Mutating a nanobody against the type VI secretion tube protein Hcp

The surface covered by this nanobody was a patch of strands and neighbouring loops on Hcp, the type VI secretion system tube protein, here from Planctomycetota. It mixed acidic and basic side chains with some hydrophobic ones. Every structure and binding outcome below was predicted by computer, and none was measured.

Target sequence: MTRRSKGSKRPPRLVDVRPQRRTITFREERNSIMAVYLKFDSIDGACTDKGYEKWVMASNYNVLGTRQLMTSAGGGAQTSAERTTGSTVLGPIEAVMNTDKSTAKLLAHTFGGKMVKKVEIAETTTVGGKSELNNHFELSDVLLTLIQIGGDGRGNQQTRVLMMPTKIKHKYQEIDPKDGSLKGTVEGEYDSEAKVAK

Starting nanobody: QVQLQESGGGLVQPGGSLRLSCAASGFTLKNYPMRWYRQAPGEEREFVAFIQPFDVRINYADSVKGRFTISRDNGKNTLYLQMNSLKPEDTAVYFCVAILSNDNESWGQGTQVTVSS

Numbering runs sequentially along each chain, without an antibody scheme. Each mutant was built on the best design so far, initially the starting nanobody, which the model could not place on Hcp with confidence.

Carrying T28D in CDR1 and N102Y in CDR3, the nanobody was predicted to bind less well than the starting design. The pair added a negative charge and swapped a small amide for an aromatic ring. Neither version had a reliable placement, so contacts could not explain the drop, and both mutations were discarded.

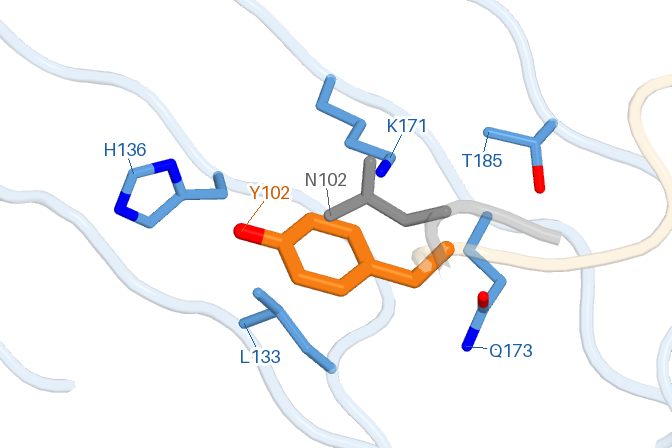
N102Y near target L133, H136 and K171, with the old binder laid onto the new pose, the old side chain gray, the new one orange and target residues blue. Only one of the repeated predictions is pictured each time, with dashes for its possible hydrogen bonds; some don't hold up in repeat predictions, and the text doesn't count them.

The mutant with Q52N in CDR2 and L100V in CDR3 behaved in the model as a poorer binder than the starting design. Each mutation shortened a side chain while keeping its general character. The binding mode was still unresolved, leaving no contacts to interpret, and neither was kept.

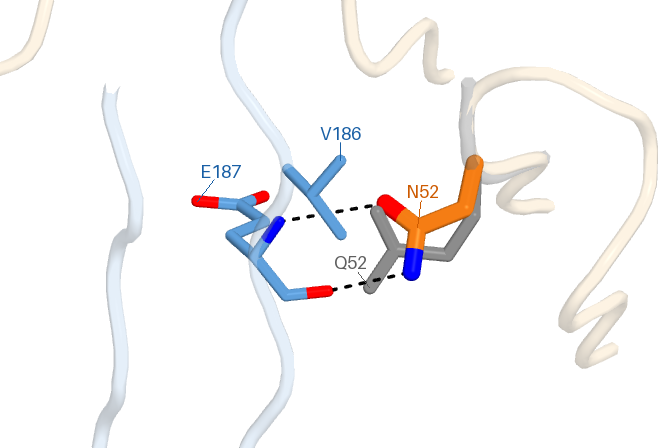
Q52N with target V186 and E187, the old binder laid onto the new pose.

N31R and R35K, both in CDR1, left the predicted hold on Hcp much tighter than that of the starting design. A credible pose now appeared. Binder R31 lay against target E132 and L182, formed a salt bridge with E132 and hydrogen bonded to the backbone of G180, while binder K35 paired with target E53. Arginine suits such a spot, since its long stem can pack while its charged tip donates hydrogen bonds. The comparison could not divide the credit, and both mutations went into the new best design.

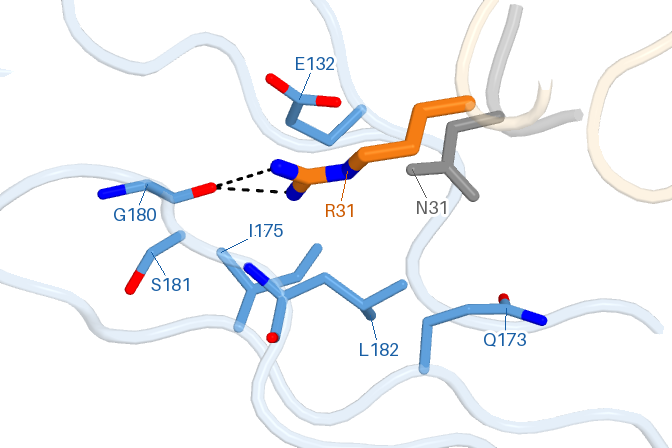
N31R among target E132, G180, S181 and L182.

L100T in CDR3 was worth a look, because it sharply impaired predicted binding relative to the best design so far. Binder L100 had made a main-chain hydrogen bond with the backbone of target S131, and with threonine the pose became uncertain. Threonine can make the same bond, so the contact did not explain the loss. Perhaps the larger, hydrophobic leucine helped shape the loop. It was retained.

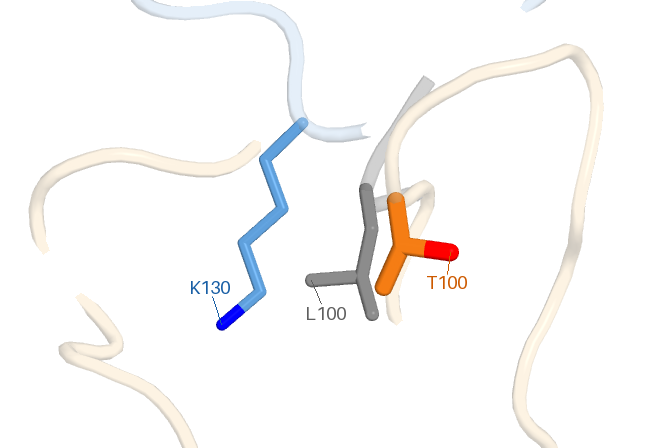
L100T beside target K130, the mutant laid onto the earlier design's pose.

Predicted affinity after P33I in CDR1 and Q52R in CDR2 was greatly reduced against the best design so far. Binder P33 had rested on target G51, while binder Q52 hydrogen bonded to that glycine's backbone and touched target Y52. The mutant had no dependable pose. Larger side chains may have crowded this loop of Hcp, though either mutation could have been responsible, and both were dropped.

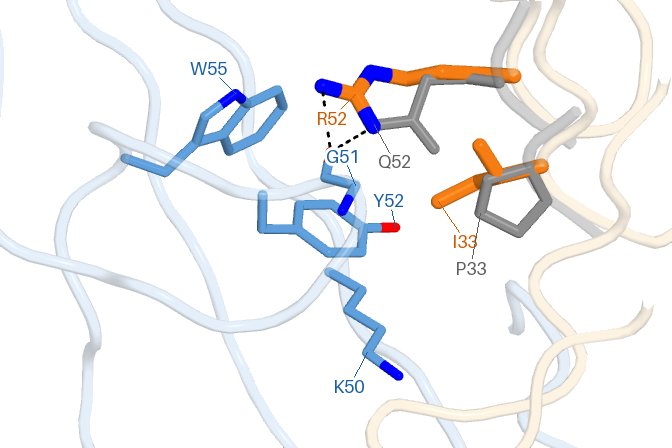
Q52R and P33I around target K50, G51, Y52 and W55.

With R57Q in CDR2 and L100S in CDR3, the modelled interaction was strongly disfavoured compared with the best design so far. Binder R57 had lain against target K39 and formed a salt bridge with E120, which neutral glutamine cannot do. Serine also removed the leucine whose replacement had already proved costly, so the arginine's share was unclear. The model no longer settled on a pose, and neither mutation stayed.

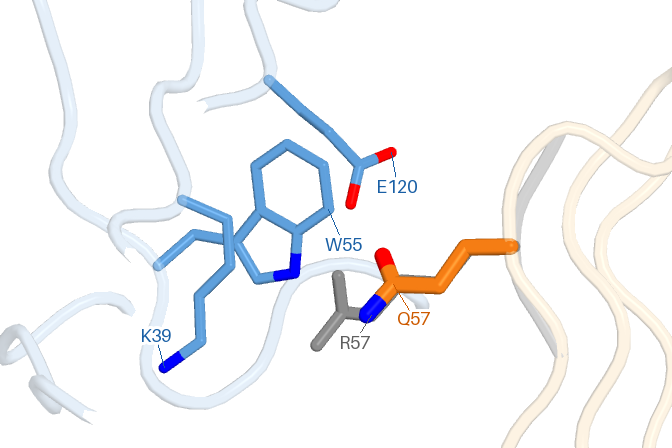
R57Q near target K39, W55 and E120, the mutant laid onto the earlier design's pose.

Carrying G26R in CDR1 and F50M in CDR2, the nanobody improved in predicted binding over the best design so far. Binder G26 had only grazed target K130, and the arginine found no consistent partner. Binder M50 sat against target G51 as the phenylalanine had, while binder Q52 lost its packing on target Y52. Flexible methionine may have fitted better than a rigid ring, but the contacts gave no clear reason for the gain. Both mutations were carried forward.

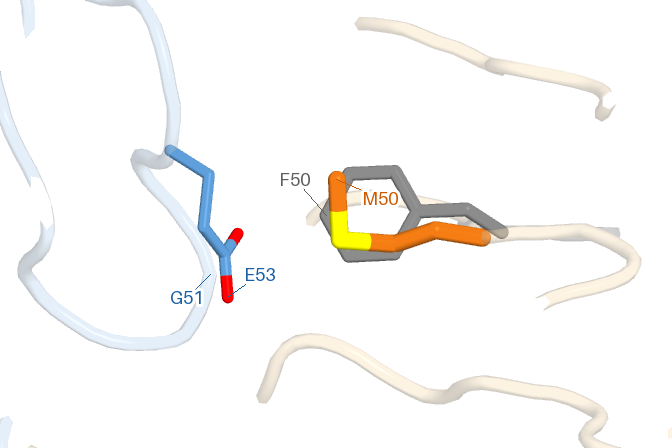
F50M next to target G51 and E53.

The mutant with P53R in CDR2 and E105D in CDR3 was computed to be a badly compromised binder beside the best design so far. Binder P53 had packed on target L133, and binder E105 had lain along target K50 and formed a salt bridge with it. No trustworthy pose remained. Arginine put a bulky charge at a hydrophobic contact, and aspartate kept the charge but shortened its reach. Either might have hurt, and both were rejected.

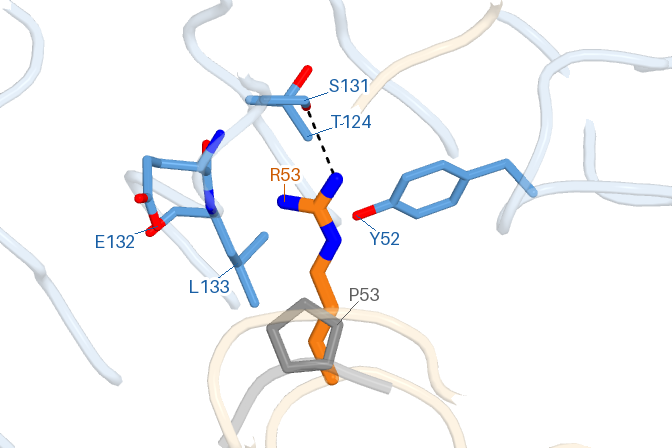
P53R near target Y52, S131, E132 and L133.

P33N in CDR1 and N104Y in CDR3 left the predicted hold about as it was in the best design so far. Binder N33 sat on target G51 just as proline had, and binder Y104, like the asparagine before it, merely brushed target G129. This suggested that proline was not essential at 33 and that the added ring found little to grip. The pair was not adopted.

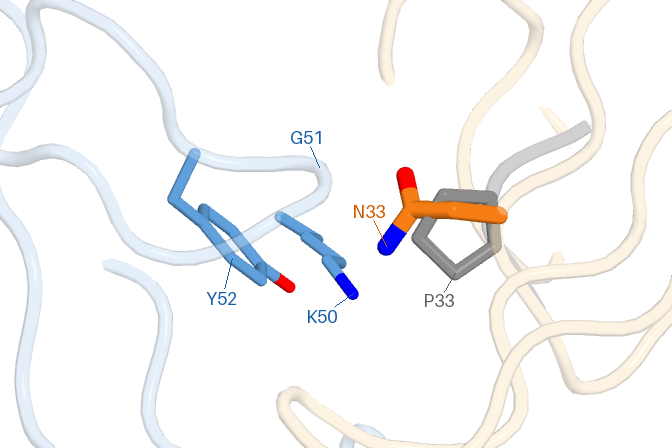
P33N beside target K50, G51 and Y52.

V56T in CDR2 deserved a look, because it improved predicted binding over the best design so far. Threonine has nearly the shape of valine, with a hydroxyl replacing a methyl, and it kept the packing on target H136. Next door, binder R57 gave up its contact with target W55 and gained a salt bridge with D41. The benefit may have come from that shift, or from a more polar residue suiting these polar surroundings. T56 was kept.

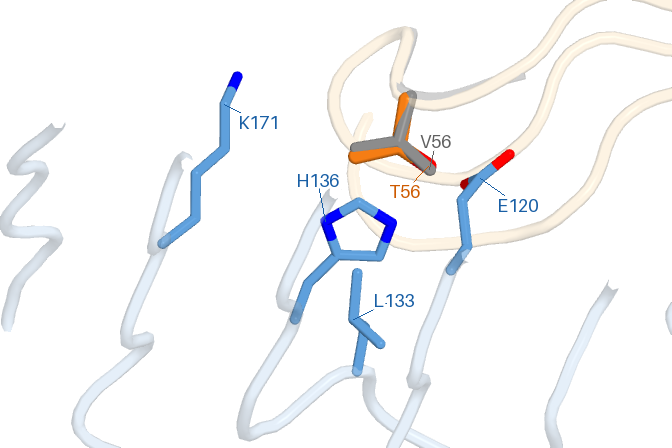
V56T among target E120, L133, H136 and K171.

Predicted affinity after Q52M in CDR2 was lower than for the best design so far. Methionine packed on target G51 and Y52 but could not reproduce glutamine's hydrogen bond to the G51 backbone. Nearby, binder F54 traded its backbone hydrogen bond to target K171 for simple packing and lost touch with L182. The new packing apparently did not repay those losses, so glutamine stayed.

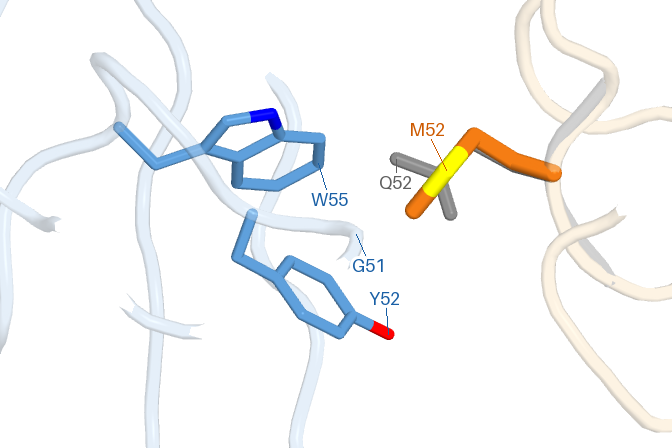
Q52M against target G51, Y52 and W55.

Under L100N and N102L, both in CDR3, the computed interaction was heavily disfavoured relative to the best design so far. Binder N100 kept the main-chain bond to target S131. Binder L102 still touched target D49, added contact with S131 and bonded to the K50 backbone through its own main chain. The losses lay nearby, as binder S101 and N104 lost their hydrogen bonds to the backbone of target G129, and S101 came away from K130. The loop had probably shifted, though neither mutation could be singled out, and both were discarded.

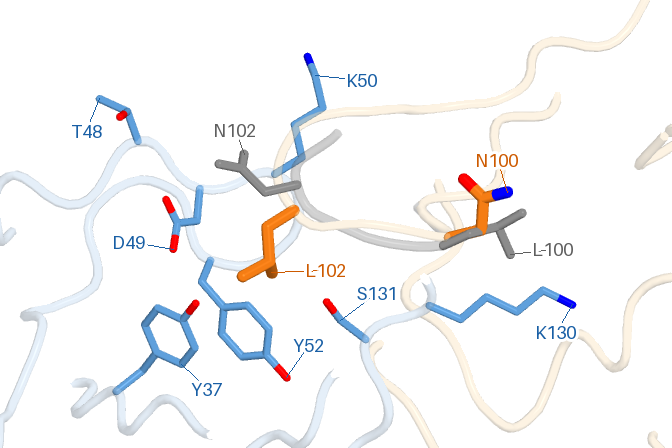
N102L and L100N near target D49, K50, K130 and S131.

Carrying Q52I in CDR2 and S101L in CDR3, the nanobody was predicted to bind far worse than the best design so far. Binder Q52 and S101 had hydrogen bonded to the backbones of target G51 and G129, respectively, and S101 had also packed on K130. Hydrocarbon side chains cannot make such bonds, which may be why the placement became unreliable. Neither mutation was kept.

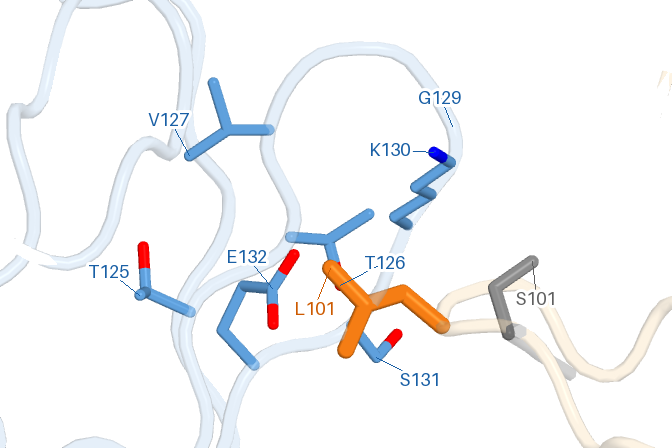
S101L near target G129, K130 and S131, the mutant laid onto the earlier design's pose.

The I99G mutant, altered in CDR3, behaved in the model as a much weaker binder than the best design so far. Binder I99 had packed against target K50. With glycine the nanobody took a different pose, in which that position only skimmed target N156. Removing the side chain probably cost both the packing and some loop stiffness, and isoleucine was retained.

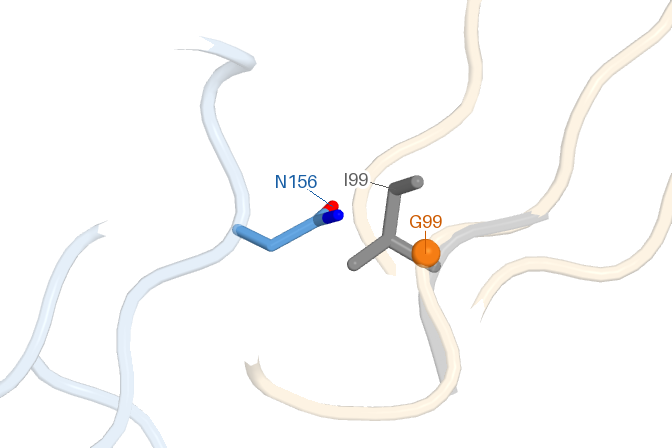
I99G near target N156, the old binder laid onto the new pose.

R31L in CDR1 left the predicted hold far looser than in the best design so far. Leucine could in principle pack on target L182, but it could supply neither the salt bridge to E132 nor the hydrogen bond to the G180 backbone, and the model lost confidence in the pose. As a lone mutation, it pointed to the arginine's polar tip being important. R31 stayed.

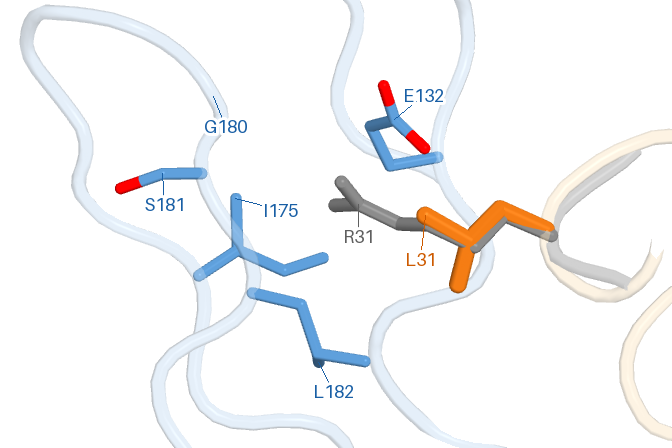
R31L near target E132, G180 and L182, the mutant laid onto the earlier design's pose.

The best design overall carried G26R, N31R, R35K, F50M and V56T. It was predicted to bind far better than the start, although its modelled interface was only moderately confident.

Final nanobody: QVQLQESGGGLVQPGGSLRLSCAASRFTLKRYPMKWYRQAPGEEREFVAMIQPFDTRINYADSVKGRFTISRDNGKNTLYLQMNSLKPEDTAVYFCVAILSNDNESWGQGTQVTVSS

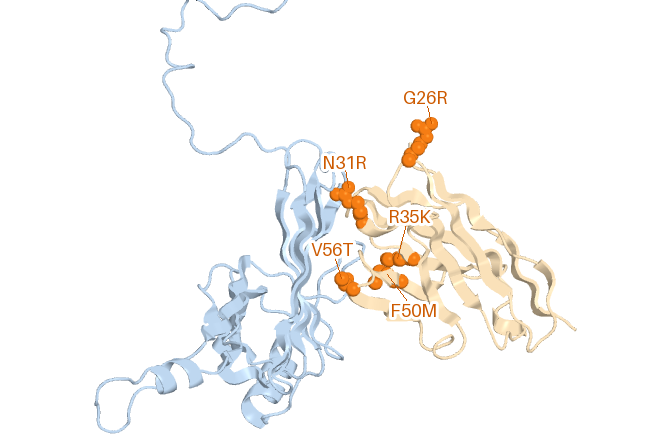
The final complex, with Hcp pale blue, the nanobody pale orange and side chains that differ from the start as orange spheres.

The predictions favoured a binder that met this surface's charges and hydrogen bonded to its exposed backbone. Single mutations supported arginine at binder 31 for target E132 and G180, glutamine at 52 for the G51 backbone, threonine at 56 against H136, isoleucine at 99 against K50, and leucine at 100, possibly for loop shape.

Other favoured features were not tested alone. Binder K35 paired with target E53, R57 with D41 and E120 despite the nearby positive K39 and K118, and E105 with K50. Binder Y32 hydrogen bonded to target E132, and the small polar S101, N102 and N104 bonded to the target backbone at G129 and K50. Packing came from binder P33 and M50 on target G51, P53 on L133, and F54 on Q173 and L182.

The predictions argued against trading the polar side chains at binder 31 and 52 for hydrophobic ones, and less directly against doing so at 101 and 102. They also disfavoured removing the side chain at 99 or putting a smaller or more polar residue at 100.